Nanobody variants against a DUF1572 domain-containing protein

The target is a DUF1572 domain-containing protein from Paenibacillus.

Target sequence: MDFSMREFKIISKHRMNDQYLVKLRACVEVLDEQVLWQVGEAETNSMGGIVNHIMVHVRRNAAKLIDPTITYKQGMEDSFIPSVQDKVQLMVEVEEAFSSFCAALDNTGAIDMYNVYHVVEHTAYHLGQIIDRVQRLANYRFQFVQTGLNEKTLRAIVQQSLNTSGK

Starting nanobody, numbered sequentially along its chain: EVQLLESGGGEVQPGGSLRLSCAASGFTFSNAALSWYRQAPGKQREWVSTIYRNGSTDYAESVKGRFTISRDNAKNTLYLQMSSLRAEDTAVYYCAAFELDEDVTGLKFYWGQGTLVTVKP

Modelled complex:
């Protein structure tokens, strides 16, 4: 495997698992069930719906990493409303989806860098929406940088993983 | 219960050929991407080849032109035809299956126990 490709996989894995998932968990954790699923203005989805949308996107793209010939039906990306609105179950599925994505990165030889980049980008975009809304609706300010969810810490984790993975 | 059982390993001279088989059960074989991996003594496991559900294939650069992956969905069997073998191909070869879930419930990864291929120096 090309060193650049290995580095890209490791960066993507840790960014998803050790930055975005951690932040997403923190967002959901501070919301009670009613606030999580409440739909505000007609032009917005519930925060739980956006979290579910991230989960579905991550899950589908983990599958595409394994088999890039998979196609999904048109309109499936609009599934913001889960069949069961339950905070605990939602987070179980989120954790499983992120774990599957990381496992797919670890266990595939040929990867589509566009697909991986898109997953990282899509997750960051929607996480930003969720963070902003949580802080406004819950009158709450996250201290992510101060608590170690920052680029310096991420680089250290990635470097450690690159050193271990080379063994 | 899912089973992946590799066979066909053994000792061979440089330039020789071997055919590995992986008999699968306990999942929908035709709905899985199937791979071979190998692990040489003291090294990390490395990807060798994948055959997808539609029959298209990908190979590691180190084996292109020498190895051919194939699948027989009627027999639930994955194959690896290896030719022009070199000493650096000595490894335990693992069959892997990645079952794709129609209902979007997640990925299931299955691994065999491996079969040893030794190419004499």
């Amino acid at each position: 495997m090309d060193f650049s490709m290995r580095e890209f996989k490791i960066i993507s894995k840790h960014r998803m698992n050790d930055q975005y998932l951690v932040k997403l968990r923190a967002c959901v954790e501070v919301l009670d069930e009613q606030v999580l699923w409440q739909v505000g203005e007609a032009e917005t989805n519930s925060m739980g719906g956006i979290v579910n949308h991230i989960m579905v996107h991550v899950r589908r793209n983990a599958a595409k990493l394994i088999d890039p010939t998979i196609t999904y039906k048109q309109g499936m990306e609009d599934s913001f409303i889960p069949s069961v609105q339950d905070k605990v179950q939602l987070m179980v599925e989120v954790e499983e989806a992120f774990s599957s994505f990381c496992a797919a990165l670890d266990n595939t030889g040929a990867i589509d860098m566009y697909n991986v980049y898109h997953v990282v980008e899509h997750t960051a975009y929607h996480l930003g929406q969720i963070i902003d809304r949580v802080q406004r609706l819950a009158n709450y300010r996250f201290q992510f940088v101060q608590t170690g969810l920052n680029e310096k810490t991420l680089r250290a984790i990635v470097q450690q993983s690159l050193n271990t993975s080379g063994k | 219960e899912v089973q992946l059982l590799e066979s066909g390993g053994g000792e061979v001279q440089p330039g020789g050929s071997l055919r590995l088989s992986c008999a699968a059960s306990g999942f929908t074989f035709s709905n899985a991407a199937l791979s071979w991996y190998r692990q040489a003594p003291g090294k990390q496991r490395e990807w060798v080849s994948t055959i997808y559900r539609n029959g298209s294939t990908d190979y590691a650069e180190s084996v292109k032109g020498r190895f051919t992956i194939s699948r027989d969905n009627a027999k639930n069997t994955l194959y690896l035809q290896m030719s022009s073998l070199r000493a650096e191909d000595t490894a335990v070869y693992y069959c892997a299956a990645f079952e794709l879930d129609e209902d979007v419930t997640g990925l299931k990864f299955y691994w065999g126990q491996g079969t040893l291929v030794t190419v004499k120096p």

All structures and effects described here are computed predictions, and none has been tested in the laboratory.

Design 1. Q: What does S56→T/F109→P do to the starting nanobody? A: Predicted affinity decreases sharply, so the start remains the baseline. There, S56 in CDR2 only grazes target T69, while F109 in CDR3 lies against target I66, A103, A104 and N107. The variant cannot be placed reliably on the target. Losing the aromatic ring and constraining the backbone with proline is a plausible cause.

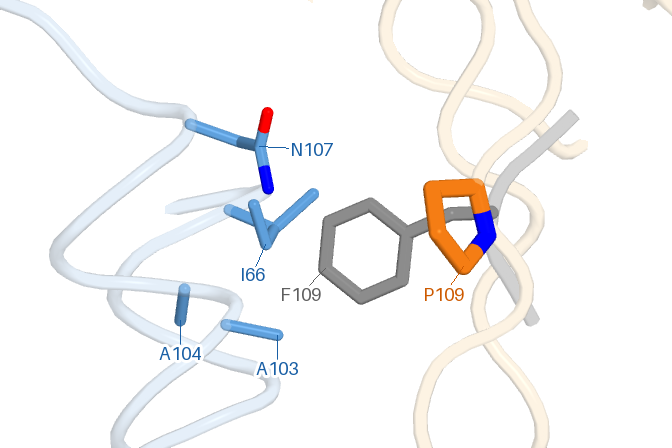
F109→P is shown beside target I66, A103, A104 and N107, with the old side chain gray, the new one orange and target residues blue. Only one of the repeated predictions is pictured each time, with dashes for its possible hydrogen bonds; a bond that most other predictions lack is treated as absent in the text.

Design 2. Q: How does F98→V/G106→R, both in CDR3, fare? A: Predicted affinity increases greatly, and this becomes the baseline. Glycine hardly reaches target R59, whereas arginine lies along it and forms salt bridges with target E93 and E96, which probably outweigh the repulsion between the two arginines. Binder V98 keeps the phenylalanine's contact with target I66 but gives up target N107. Binder V104 and T105 also gain contacts, and either change could contribute.

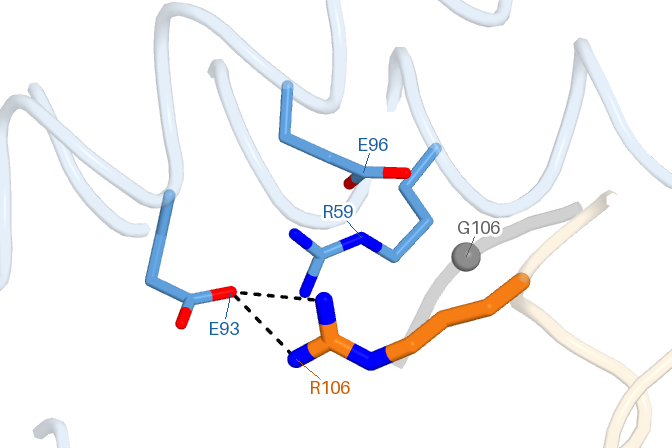
G106→R is shown with target R59, E93 and E96.

Design 3. Q: What follows from D58→N/V98→T? A: The pair is expected to enhance affinity and is carried forward. In CDR2, N58 removes a negative charge and touches target A110 more lightly. Binder T98 adds a hydroxyl while resting on target I66, as the similarly shaped valine does. These contacts do not explain the gain.

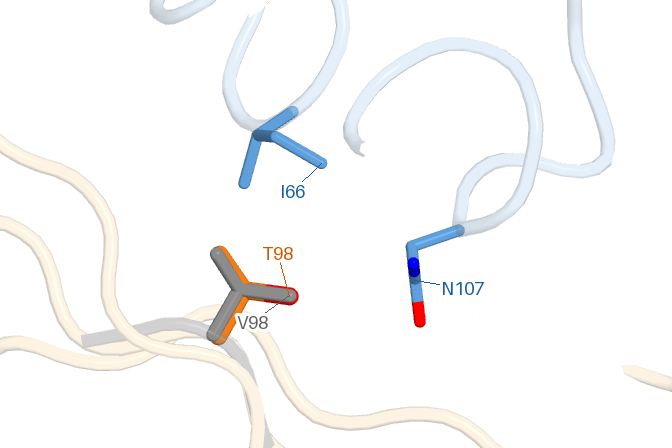
V98→T is shown with target I66 and N107.

Design 4. Q: What happens with V104→L/F109→V? A: Predicted affinity decreases steeply, and the baseline stands. Binder L104 keeps contact with target I70 and makes a backbone hydrogen bond to target Y72. Binder V109, however, retains only target N107, losing I66, A103 and A104. Valine seems too short to cover the nonpolar patch beneath the phenylalanine.

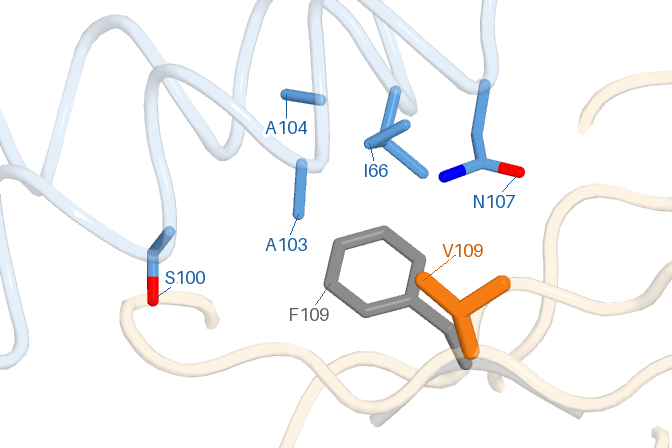
F109→V is shown with target I66, A103, A104 and N107.

Design 5. Q: How does N54→D/R106→Y compare with the baseline? A: It is expected to reduce affinity and is set aside. Binder position 54 touches target T69 with either residue. Tyrosine at 106 finds no lasting contact, and the salt bridges to target E93 and E96 disappear. Relieving the repulsion from target R59 apparently does not repay that loss.

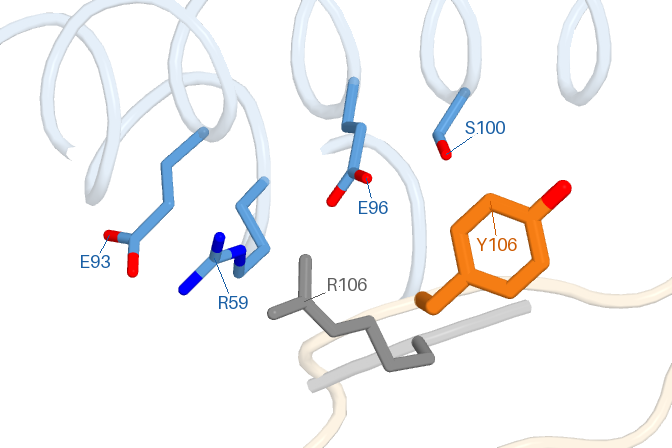
R106→Y is shown with target R59, E93, E96 and S100.

Design 6. Q: What is the effect of Y52→G/L107→F? A: There is a large decrease in predicted affinity, so neither change is kept. Glycine removes the CDR2 ring that covers target I66, D67 and P68. In CDR3, F107 keeps leucine's contacts with target A62, A63 and I66 and extends to target S100 and A104. The lost tyrosine surface, crowding by phenylalanine, or both may be responsible.

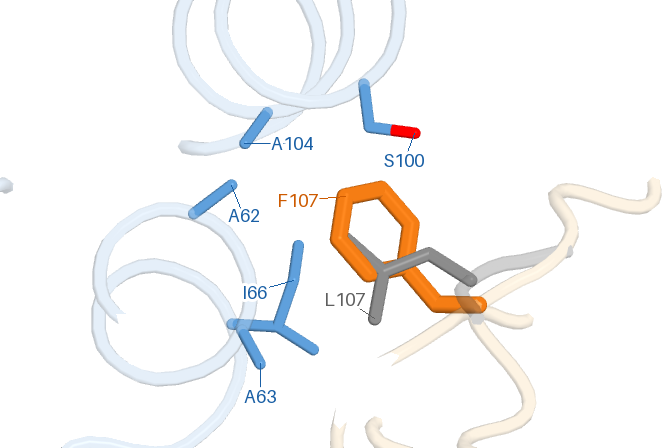
L107→F is shown with target A62, A63, I66, S100 and A104.

Design 7. Q: What about R53→I/L100→F? A: Predicted affinity is essentially unchanged, and the baseline stays. Binder position 53 trades its salt bridge with target D67 for a backbone hydrogen bond to the same residue. Binder F100 settles against target A63, I66, D67 and I70, a surface that leucine only skims. Better packing may offset the lost charge pair, or neither change may matter much.

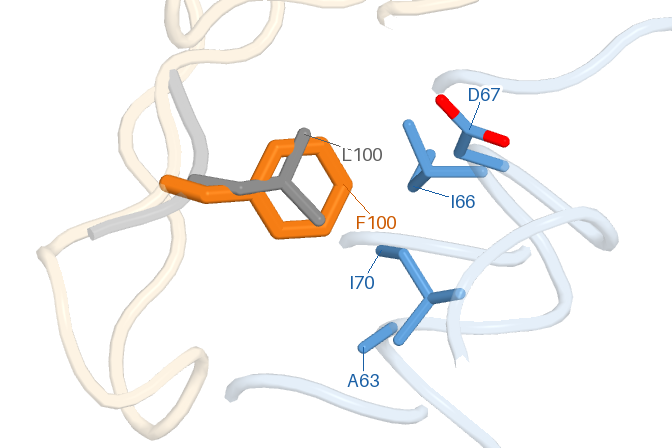
L100→F is shown with target A63, I66, D67 and I70.

Design 8. Q: How does T98→V/V104→I turn out? A: It leaves predicted affinity about level and is not adopted. Binder V98 meets target I66 as threonine does. Binder I104 keeps target I70 and adds packing and a backbone hydrogen bond with target Y72, without a net benefit. The result suggests that the hydroxyl at position 98 is not essential.

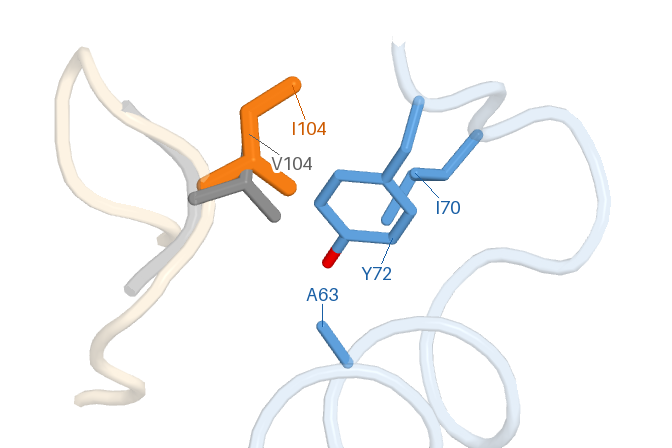
V104→I is shown with target A63, I70 and Y72.

Design 9. Q: What does N58→V/T98→Y do? A: The pair is expected to reduce affinity greatly and is dropped. Binder V58 sits more firmly on target A110, and Y98 still meets target I66. Elsewhere, framework Y37 loses its hydrogen bond to the backbone of target T108, and binder V104 leaves target I70. A bulky ring at 98 may shift the surrounding interface.

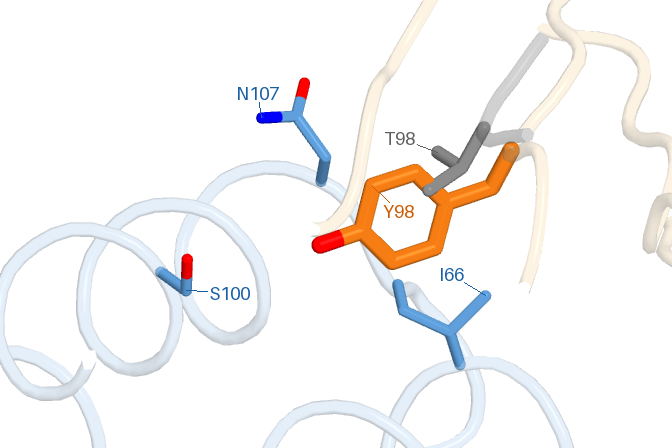
T98→Y is shown with target I66, S100 and N107.

Design 10. Q: What results from A33→T/V104→D? A: Predicted affinity increases, giving a new baseline. In CDR1, alanine only brushes target I66, while threonine rests against it and hydrogen-bonds to its backbone. Binder D104 keeps contact with target I70 and makes a backbone hydrogen bond to target Y72. Leucine and isoleucine make that bond too, in designs that do not improve, so T33 may be the larger contributor, though neither change is tried alone.

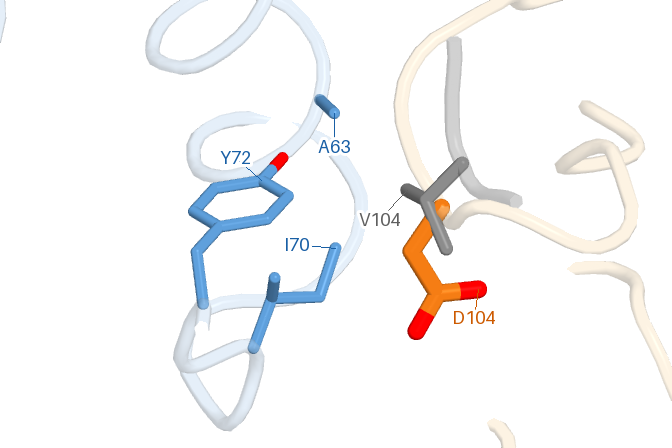
V104→D is shown with target A63, I70 and Y72.

Design 11. Q: How does L100→I/D104→P fare? A: Predicted affinity decreases, and the baseline holds. Binder I100 makes fuller contact with target I66, D67 and I70, but P104 loses both target I70 and the hydrogen bond to target Y72. Proline lacks a backbone NH and may reshape CDR3, which would fit binder L107 also leaving target I66.

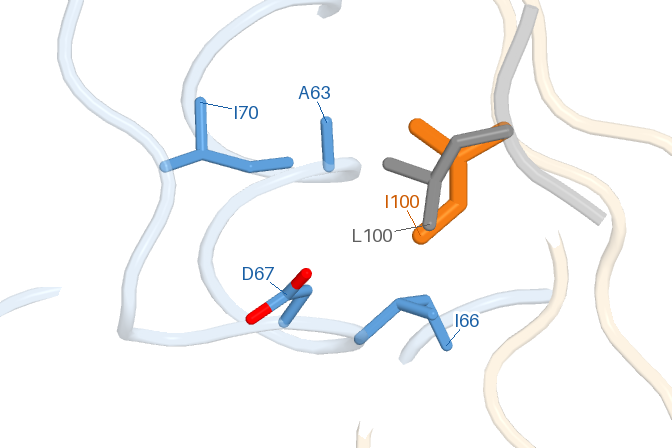
L100→I is shown with target A63, I66, D67 and I70.

Design 12. Q: What happens with D103→M/R106→A? A: These changes are expected to reduce affinity and are not retained. Binder position 103 only grazes target Y72 in either form. Alanine at 106 gives up the packing against target R59 and the salt bridges to target E93 and E96. Together with design 5, this points to the value of a long, positively charged side chain here.

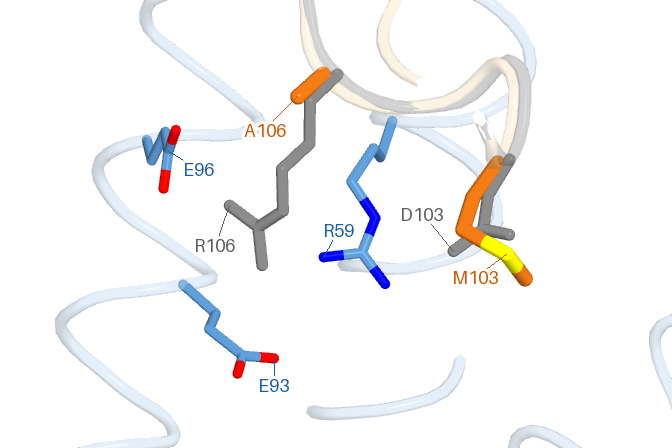
R106→A and D103→M are shown with target R59, E93 and E96.

Design 13. Q: What is the outcome of T98→L/L100→D? A: Predicted affinity decreases sharply, leaving the baseline in place. No dependable bound arrangement emerges, so the new contacts are unknown. In the baseline, binder T98 rests on target I66, and L100 skims target A63, I66 and I70. Leucine may crowd the first site, while aspartate would put a negative charge beside nonpolar residues and target D67.

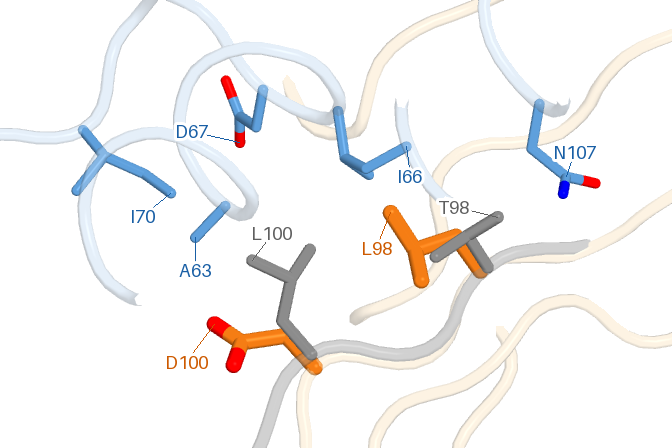
T98→L/L100→D is laid onto the baseline's pose, with target A63, I66, D67, I70 and N107.

Design 14. Q: How does Y52→W/N58→M compare? A: Predicted affinity decreases, so the pair is left behind. Binder W52 keeps target P68, adds target D67 and replaces packing against target I66 with a hydrogen bond to its backbone. Binder M58 has looser contact with target A110 than asparagine does. The contacts offer no clear cause for the decline.

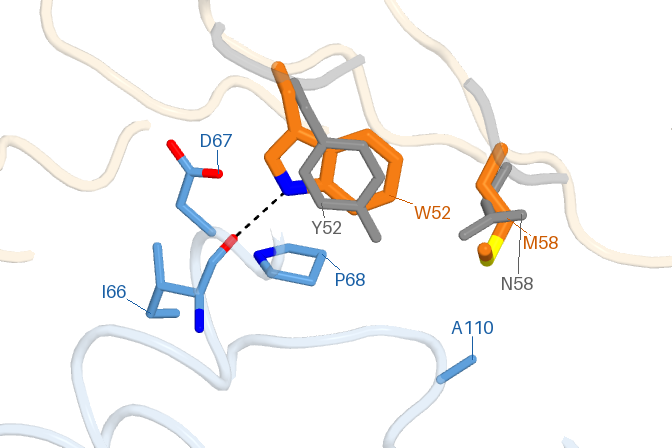
Y52→W/N58→M is shown with target I66, D67, P68 and A110.

Design 15. Q: What follows from Y52→G/D104→L? A: The design is expected to reduce affinity and does not replace the baseline. Binder L104 preserves aspartate's contacts with target I70 and Y72, whereas G52 loses target I66 and P68. The missing ring is the likelier cause, although removing the charge at 104 could also matter.

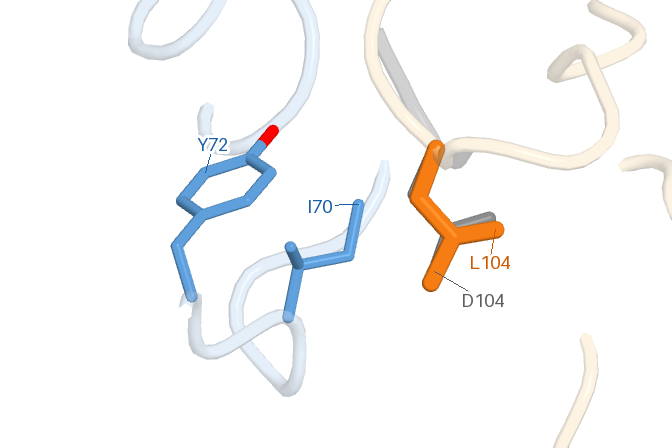
D104→L is shown with target I70 and Y72.

Design 16. Q: What does T33→L/L107→Y do? A: Predicted affinity decreases greatly, and the baseline is kept. Binder L33 touches target I66 and D67 but loses threonine's hydrogen bond. Binder Y107 keeps leucine's contacts and adds a hydrogen bond to the backbone of target S100. Meanwhile, binder Y37 loses its packing against target N107 and its bond to target T108, and binder F109 leaves target A104. The larger side chains may be pushing their neighbours out of position.

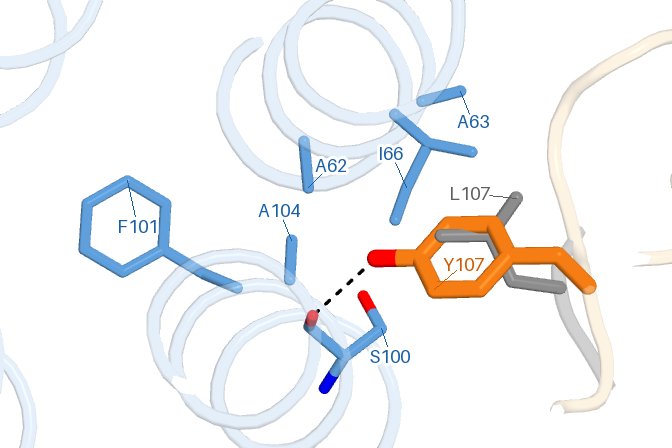
L107→Y is shown with target A62, A63, I66, S100 and A104.

Design 10 is the best overall, with predicted affinity far above the start and a confidently modelled interface. It differs from the start by A33→T/D58→N/F98→T/V104→D/G106→R.

Its sequence: EVQLLESGGGEVQPGGSLRLSCAASGFTFSNATLSWYRQAPGKQREWVSTIYRNGSTNYAESVKGRFTISRDNAKNTLYLQMSSLRAEDTAVYYCAATELDEDDTRLKFYWGQGTLVTVKP

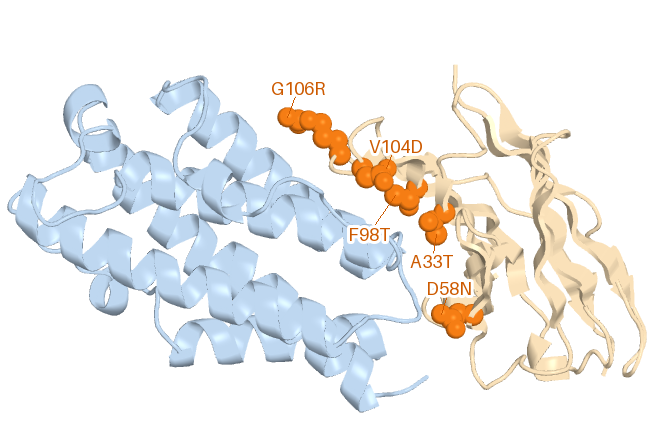
The whole final complex is shown with the target pale blue, the binder pale orange and the side chains that differ from the start as orange spheres.

Q: What does this target want from a binder? A: Because changes come in pairs, preferences at single positions are inferences. The predictions favor arginine at binder position 106, reaching target E93 and E96. Around target I66, they favor closely fitting binder side chains: threonine at 33, tyrosine at 52, a small branched threonine or valine at 98, and leucine at 107. Binder F109 covers target A103, A104 and N107, and framework Y37 and W111 hydrogen-bond to that same asparagine. The best design also pairs binder R53 with target D67, binder N58 with target A110, and binder D104 with target I70 and Y72.

The predictions disfavor removing the binder's rings at 52 and 109 or its arginine at 106, adding bulk at 33, 98 or 107, and placing aspartate at 100 or proline at 104 or 109. In these models, extra contacts from a larger side chain often come with losses elsewhere.